Binder design against a CARDB domain-containing protein

The target is a CARDB domain-containing protein from Archaeoglobus veneficus.

Target sequence: MENLQLIAESIRFSNPVPSPGEKVRIEAKISNADEEPCSFVAVFYWAPEIIMSPQQAAMYATPEYEIHRQDVELRGRESISISFEWEAKEGFKCVFFYAK

Starting minibinder sequence: NPALERIFDRIREASPDLRFLSAERYEGNRLVVRLRREDSGNPATLTLTLTAEGYVQVTLTERYDGELWVFGTYTAAKVTLEEFNQ

The predicted pose of the binder on its target:
Amino acid sequence: MENLQLIAESIRFSNPVPSPGEKVRIEAKISNADEEPCSFVAVFYWAPEIIMSPQQAAMYATPEYEIHRQDVELRGRESISISFEWEAKEGFKCVFFYAK
Amino acid sequence: NPALERIFDRIREASPDLRFLSAERYEGNRLVVRLRREDSGNPATLTLTLTAEGYVQVTLTERYDGELWVFGTYTAAKVTLEEFNQ
């Protein structure tokens, strides 16, 4: 397996109960636990239901629910915080992301 | 604590194939639970963090097919620090 040893700490929300249309700052910290440098794309989505698996996420990992993406380059053992603002959608329950 | 029990019930309903292995508390405001998916054996980490505003943020991190997946959610109901810790 050539895949990177990425570690995510958490997804944090500036306001975990936003009104629709309210701007919410979202922050995720990603670390490269490997000695080798890496490049990946972090893609963030929202969902109107609680999602706890990639299989459940498949319904929402689409352009309609995409909220942010960012190309990332990390050196060995380096960490980055990805932070952005998002206008909360009605029915919002979950934000998820993956790094590929 | 009914709020925490409700959170765990929702997680169990949403992902019944996750088996709870162990739990460890940190700093009085964070509960880290180690999990494993029954079919694949994939390890996963569930983190419950009490915010200063009294909300519980829930994050599940799982490595699946070499990709990192992180799912974040929260509770609408406030939980006191005492309730969070028992």

Every structure and binding outcome here comes from prediction, not measurement.

The first design gives the binder threonine in place of Arg37, leucine in place of Tyr55 and leucine in place of Gly72. It is predicted to bind far less strongly than the starting sequence, which remains the reference. In the reference, Arg37 hydrogen-bonds to the backbone of target Met52, Tyr55 rests on target Pro16 and Val17, and Gly72 pairs backbones with target Val95. The variant cannot be placed reliably on the target, so the damage cannot be traced to one change.

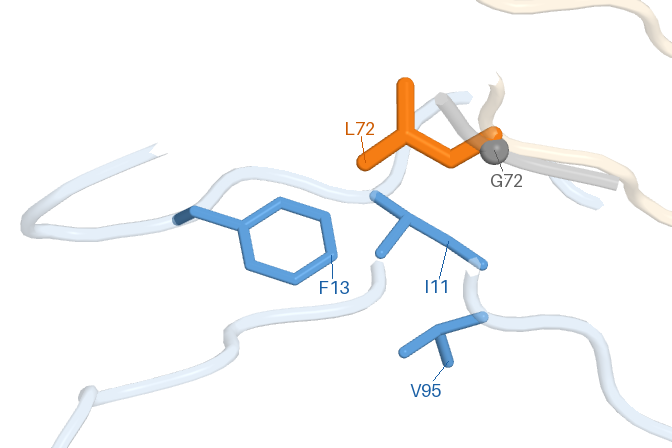
Leucine in place of Gly72, with the old side chain gray, the new one orange, and target Ile11, Phe13 and Val95 blue. In every panel, a dashed line is a polar contact in that particular model; only those that persist from model to model count as bonds in the text.

The next design has glutamate in place of Arg10, tryptophan in place of Leu68 and asparagine in place of Ala76. The thing to know is that it weakens the predicted interaction. Binder positions 10 and 76 only graze the target. Trp68 lies against target Leu6 as leucine did, but loses the backbone hydrogen bond to target Ala99. The bulky ring may disturb strand pairing, at a cost that a new bond from binder Thr61 to target Ala8 does not repay.

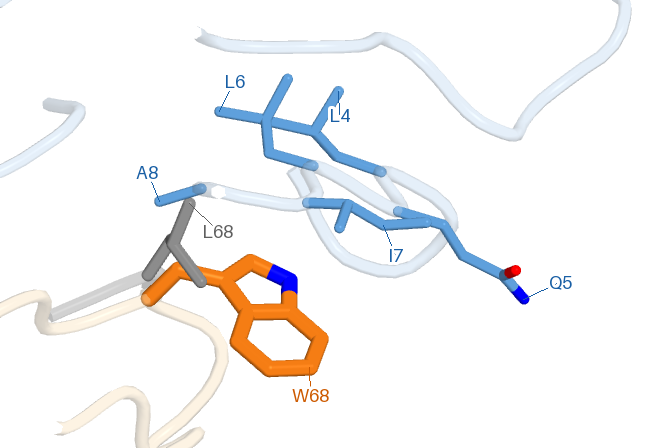
Tryptophan in place of Leu68, beside target Leu4 through Ala8.

With glutamate in place of Arg37, aspartate in place of Tyr55 and arginine in place of Gln57, our model estimates that binding is greatly diminished. No dependable bound arrangement emerges. Glutamate cannot donate the hydrogen bond that arginine gives target Met52, and aspartate is a poor match for the target's nonpolar Pro16 and Val17, so either could contribute.

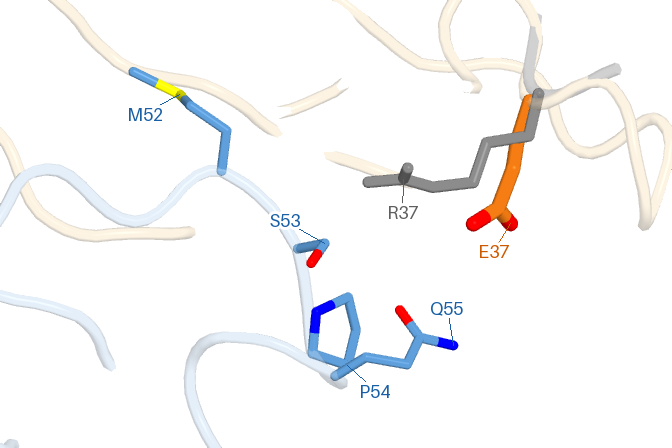
Glutamate in place of Arg37, laid onto the earlier design's pose near target Met52, Ser53 and Pro54.

Binding is next assessed for valine in place of Leu18, valine in place of Leu60 and phenylalanine in place of Glu67; the variant is expected to bind less strongly than the reference. Binder position 18 makes no lasting contact, Val60 still touches target Met52, and Phe67 settles against target Ala99 and Lys100, which glutamate hardly reached. These contacts do not explain the decline.

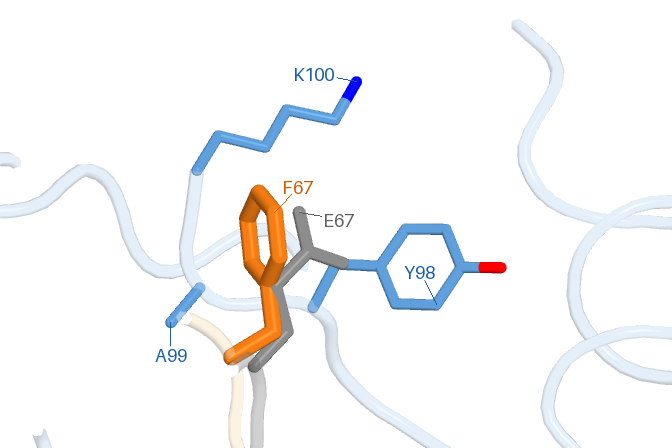
Phenylalanine in place of Glu67, with target Tyr98, Ala99 and Lys100.

Leucine in place of Arg37, alanine in place of Thr59 and alanine in place of Tyr64 together weaken the predicted interaction severely. The old side chains meet target Met52, Ser10 and Pro54, respectively, while the variant's position is too uncertain to read. Leucine has no side-chain donor for the Met52 backbone, which is one plausible cause.

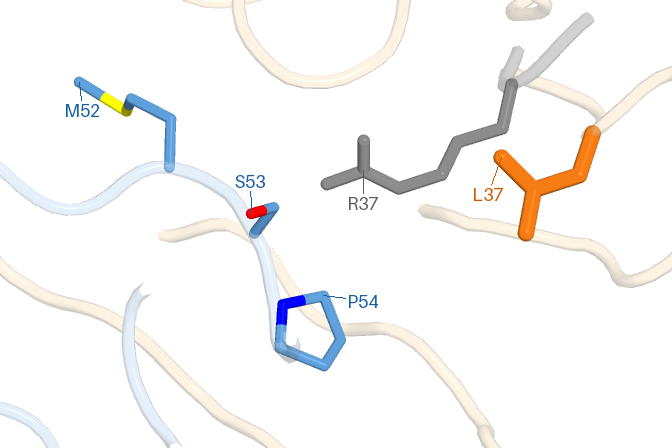
Leucine in place of Arg37, near target Met52, Ser53 and Pro54.

For lysine in place of Arg63, arginine in place of Gly72 and phenylalanine in place of Tyr74, the model estimates diminished binding. Lys63 trades a hydrogen bond to the backbone of target Leu4 for one to target Gln5. Arg72 reaches target Ile11 and Phe13, and Phe74 adds target Phe13 and Phe92 to its Pro16 contact. Binder Phe71, however, loses touch with target Pro54, so the additions may come at the expense of the existing fit.

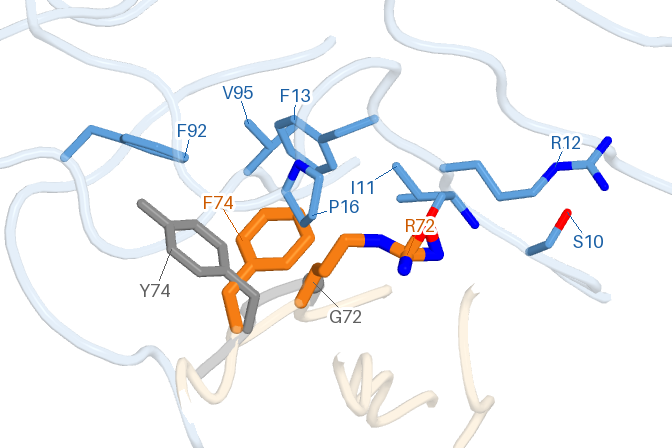
Arginine in place of Gly72 and phenylalanine in place of Tyr74, with target Ile11, Phe13, Pro16 and Phe92.

A design with only aspartate in place of Tyr64 is predicted to bind more strongly, and becomes the reference. Both side chains sit against target Pro54, so the contacts offer no clear reason. The ring appears dispensable, and a small polar group may simply suit this spot better.

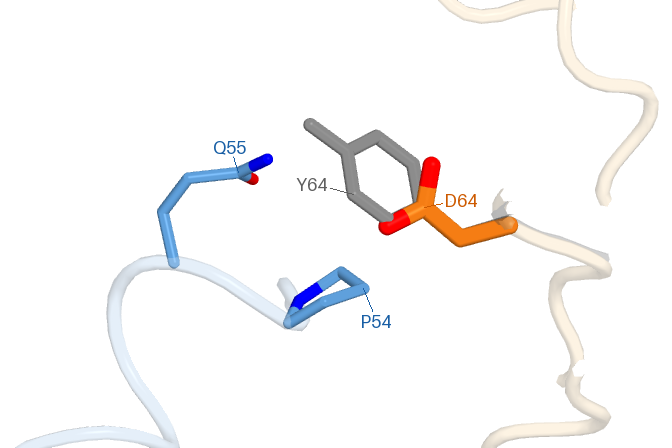
Aspartate in place of Tyr64, beside target Pro54 and Gln55.

The thing to know about arginine in place of Leu60, lysine in place of Arg63 and leucine in place of Tyr74 is that they greatly weaken the modelled interaction. In the reference, Leu60 touches target Met52, Arg63 bonds to the backbones of target Leu4 and Leu6, and Tyr74 covers target Phe13 and Pro16 while bonding to the Phe13 backbone. The variant yields no trustworthy complex. A charge beside methionine, a shorter donor and a missing ring could each be costly.

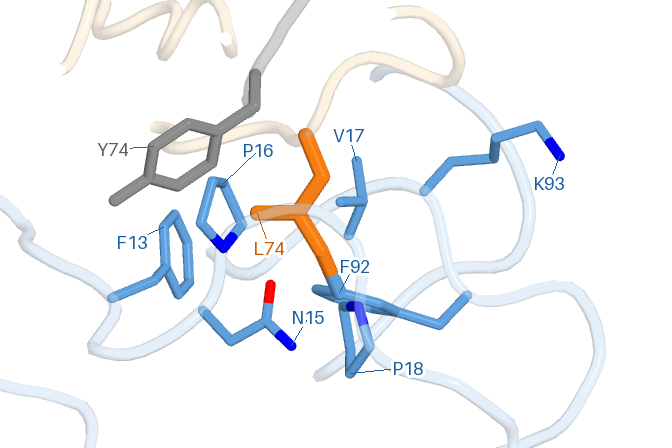
Leucine in place of Tyr74, near target Phe13, Pro16 and Phe92.

Our model estimates that tryptophan in place of Phe71, alone, sharply diminishes binding. Phenylalanine nests among target Ile51, Met52, Ser53, Pro54 and Phe96; tryptophan gives up Met52 and reaches target Ala57. Hydrogen bonds from binder Ala14 to target Gln56 and from binder Arg63 to target Leu6 also disappear. The larger ring probably fits this pocket poorly and shifts the binder.

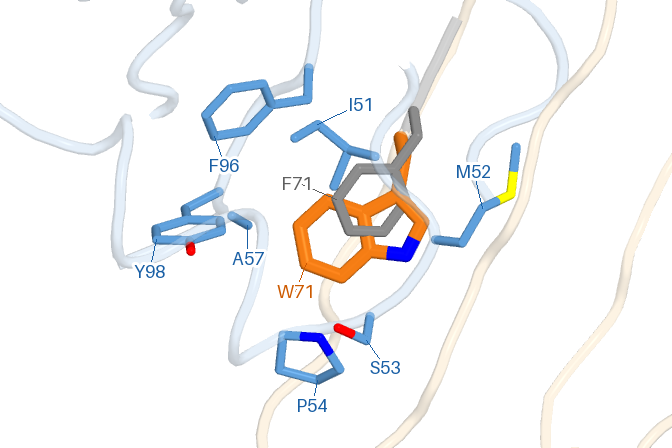
Tryptophan in place of Phe71, among target Ile51, Met52, Pro54, Ala57 and Phe96.

Binding is assessed for arginine in place of Gln57 with valine in place of Leu60; the variant is predicted to bind more strongly than the reference, and both changes are carried forward. Arg57 loses glutamine's bond to the backbone of target Ile11 and lies near the like-charged target Arg12. Val60 keeps target Met52, and binder Tyr74 gains contact with target Arg12. The contacts do not readily explain the gain, and both changes have appeared in earlier, unfavorable combinations.

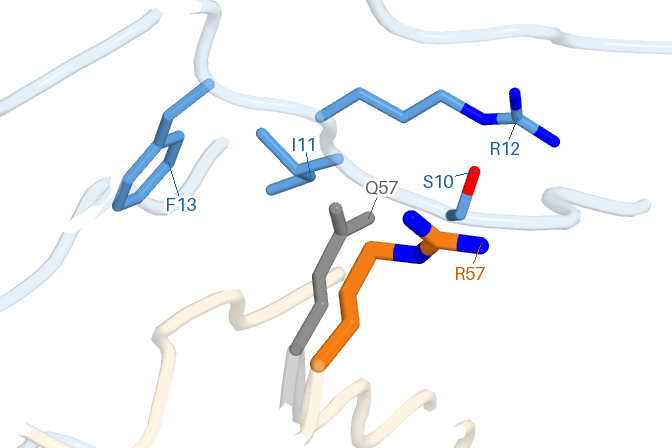
Arginine in place of Gln57, with target Ser10 through Phe13.

Lysine in place of Arg57, phenylalanine in place of Trp69 and histidine in place of Phe71 leave the predicted interaction much weaker. Lys57 only brushes the target, while Phe69 retains tryptophan's partners, target Pro54, Ala57, Phe96 and Tyr98. His71 bonds to the backbone of target Ile51 but lets go of target Ser53 and Pro54. A smaller, more polar ring may serve this largely nonpolar pocket badly, though its effect is not isolated.

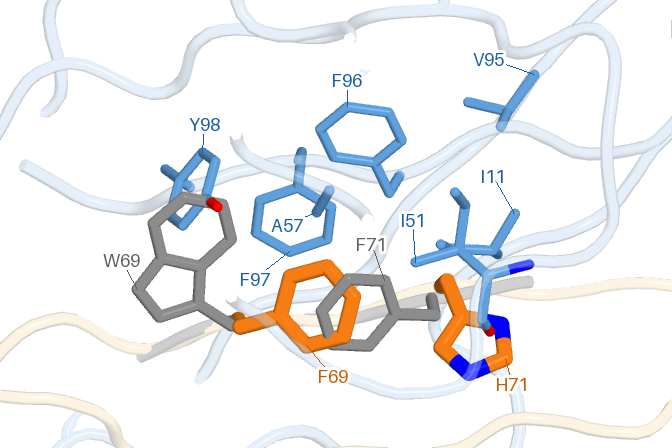
Histidine in place of Phe71 and phenylalanine in place of Trp69, with target Ile51, Ala57, Phe96 and Tyr98.

With tyrosine in place of Gly72 as the sole change, the model estimates a large drop in binding. The backbone bond to target Val95 survives, and the ring meets target Ile11 and Phe13. Meanwhile binder Val70 loses target Ala8 and Ile11, and binder Thr59 loses target Ser10. In this setting, the ring seems to rearrange its neighbors without enough in return.

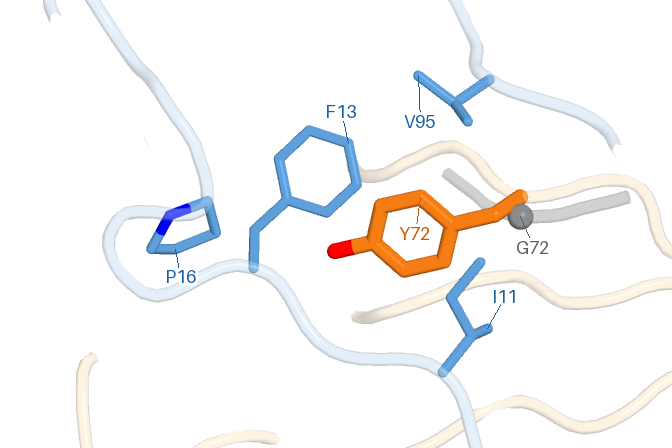
Tyrosine in place of Gly72, near target Ile11, Phe13 and Val95.

The design with isoleucine in place of Tyr55, glutamate in place of Arg57 and lysine in place of Phe71 is expected to bind far less strongly than the reference. It finds no convincing placement. Burying lysine's charge between target Ile51 and Phe96 is a likely penalty, although the other changes, beside target Pro16 and Arg12, may share the blame.

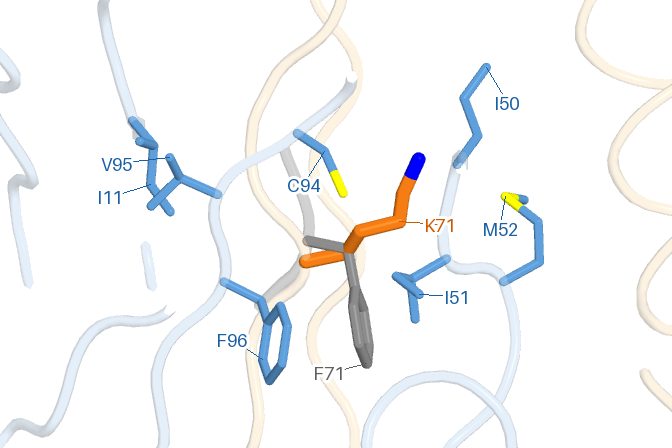
Lysine in place of Phe71, with target Ile51, Met52 and Phe96.

The thing to know about phenylalanine in place of Asp64, asparagine in place of Asp65 and methionine in place of Val70 is that they greatly weaken the computed interaction. Phe64 still touches target Pro54, and binder position 65 has no stable contact either way. Met70 keeps target Ile11 and the backbone bond to target Phe97, but exchanges target Ala8 for Ser10. Losing a compact, strand-favoring valine may hurt, as may restoring a ring at position 64.

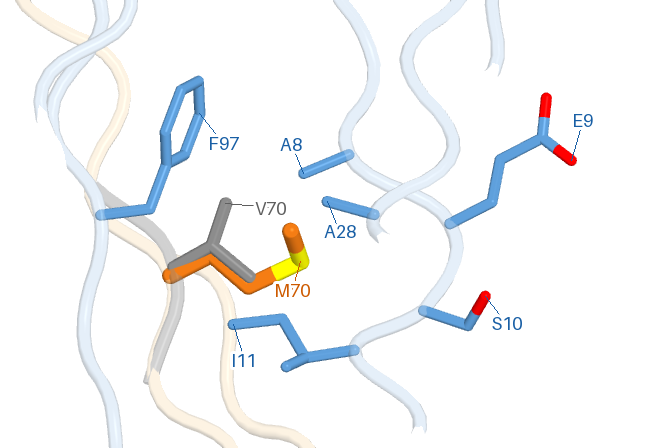
Methionine in place of Val70, among target Ala8, Ser10, Ile11 and Phe97.

Our model estimates that isoleucine in place of Glu67, tyrosine in place of Gly72 and phenylalanine in place of Thr73 boost binding, and this design becomes the reference. Ile67 adds target Tyr98 to the existing Lys100 contact. Phe73 gives up threonine's bond to the backbone of target Lys93, keeps target Cys94 and gains target Ile50. Tyr72 now packs against target Val95 and Phe97 as well as Ile11 and Phe13, and binder Arg30 forms a salt bridge with target Glu9. Since Tyr72 alone is unfavorable, its companions may help seat the ring, or may outweigh its cost.

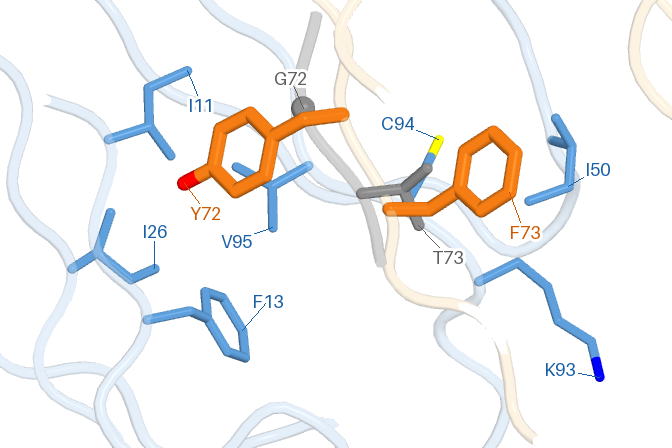
Tyrosine in place of Gly72 and phenylalanine in place of Thr73, with target Ile11, Phe13, Ile50, Cys94 and Val95.

With phenylalanine in place of Arg37 and phenylalanine in place of Trp69, the variant is predicted to bind far less strongly than the reference. Its position on the target is unresolved. Phe69 allowed a defined complex earlier, whereas no design lacking Arg37 does, so suspicion falls on losing arginine's bond to target Met52.

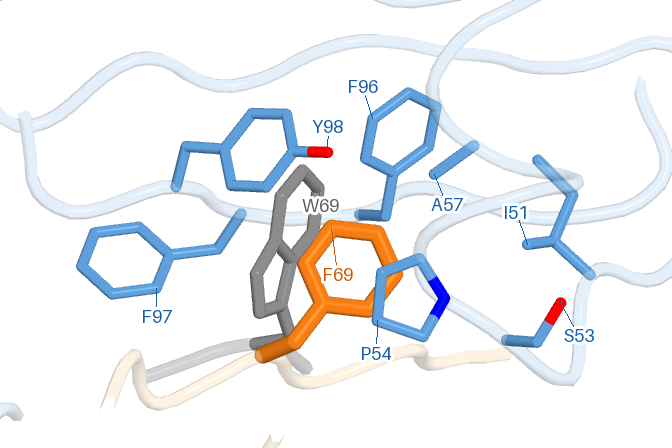
Phenylalanine in place of Trp69, near target Pro54, Ala57, Phe96 and Tyr98.

The best design overall carries Arg57, Val60, Asp64, Ile67, Tyr72 and Phe73. It is predicted to bind far more strongly than the starting binder, with a confidently modelled interface.

Final sequence: NPALERIFDRIREASPDLRFLSAERYEGNRLVVRLRREDSGNPATLTLTLTAEGYVRVTVTERDDGILWVFYFYTAAKVTLEEFNQ

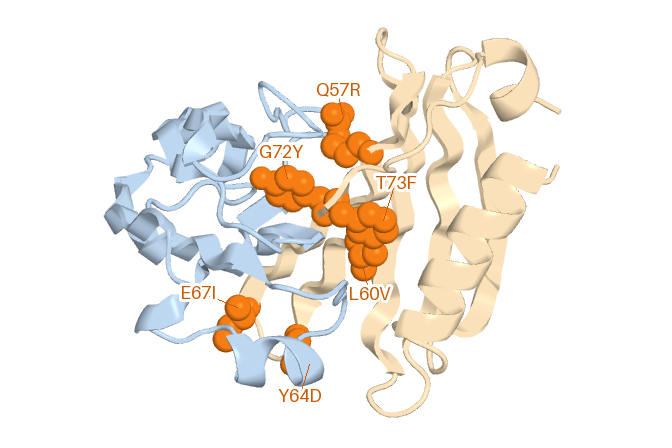
The final complex, with the target pale blue, the binder pale orange and the side chains that differ from the start as orange spheres.

The predictions favor a binder strand whose positions 68, 70 and 72 pair backbones with target Ala99, Phe97 and Val95. Modest aliphatic side chains, Leu68 and Val70, appear to suit this pairing. On the strand's other face, Trp69 and Phe71 cover the patch around target Pro54 and Phe96, and phenylalanine fares best of the residues tried at 71. Further nonpolar coverage from Ile67, Tyr72 and Phe73 is favored as a set.

Around that strand, the favored binder keeps Arg37 and Arg63 as donors to the backbones of target Met52 and Leu4, aromatic Tyr55 and Tyr74 at target Pro16, a small nonpolar residue at 60 and aspartate at 64. Its Arg30 and Arg57 both end up in salt bridges with target Glu9. The predictions argue most directly against enlarging Phe71 or adding Tyr72 alone. Less directly, since these changes come only in combinations, they discourage replacing Arg37 or Tyr55, adding bulk at 68 or 70, and putting a charge at 60 or 71.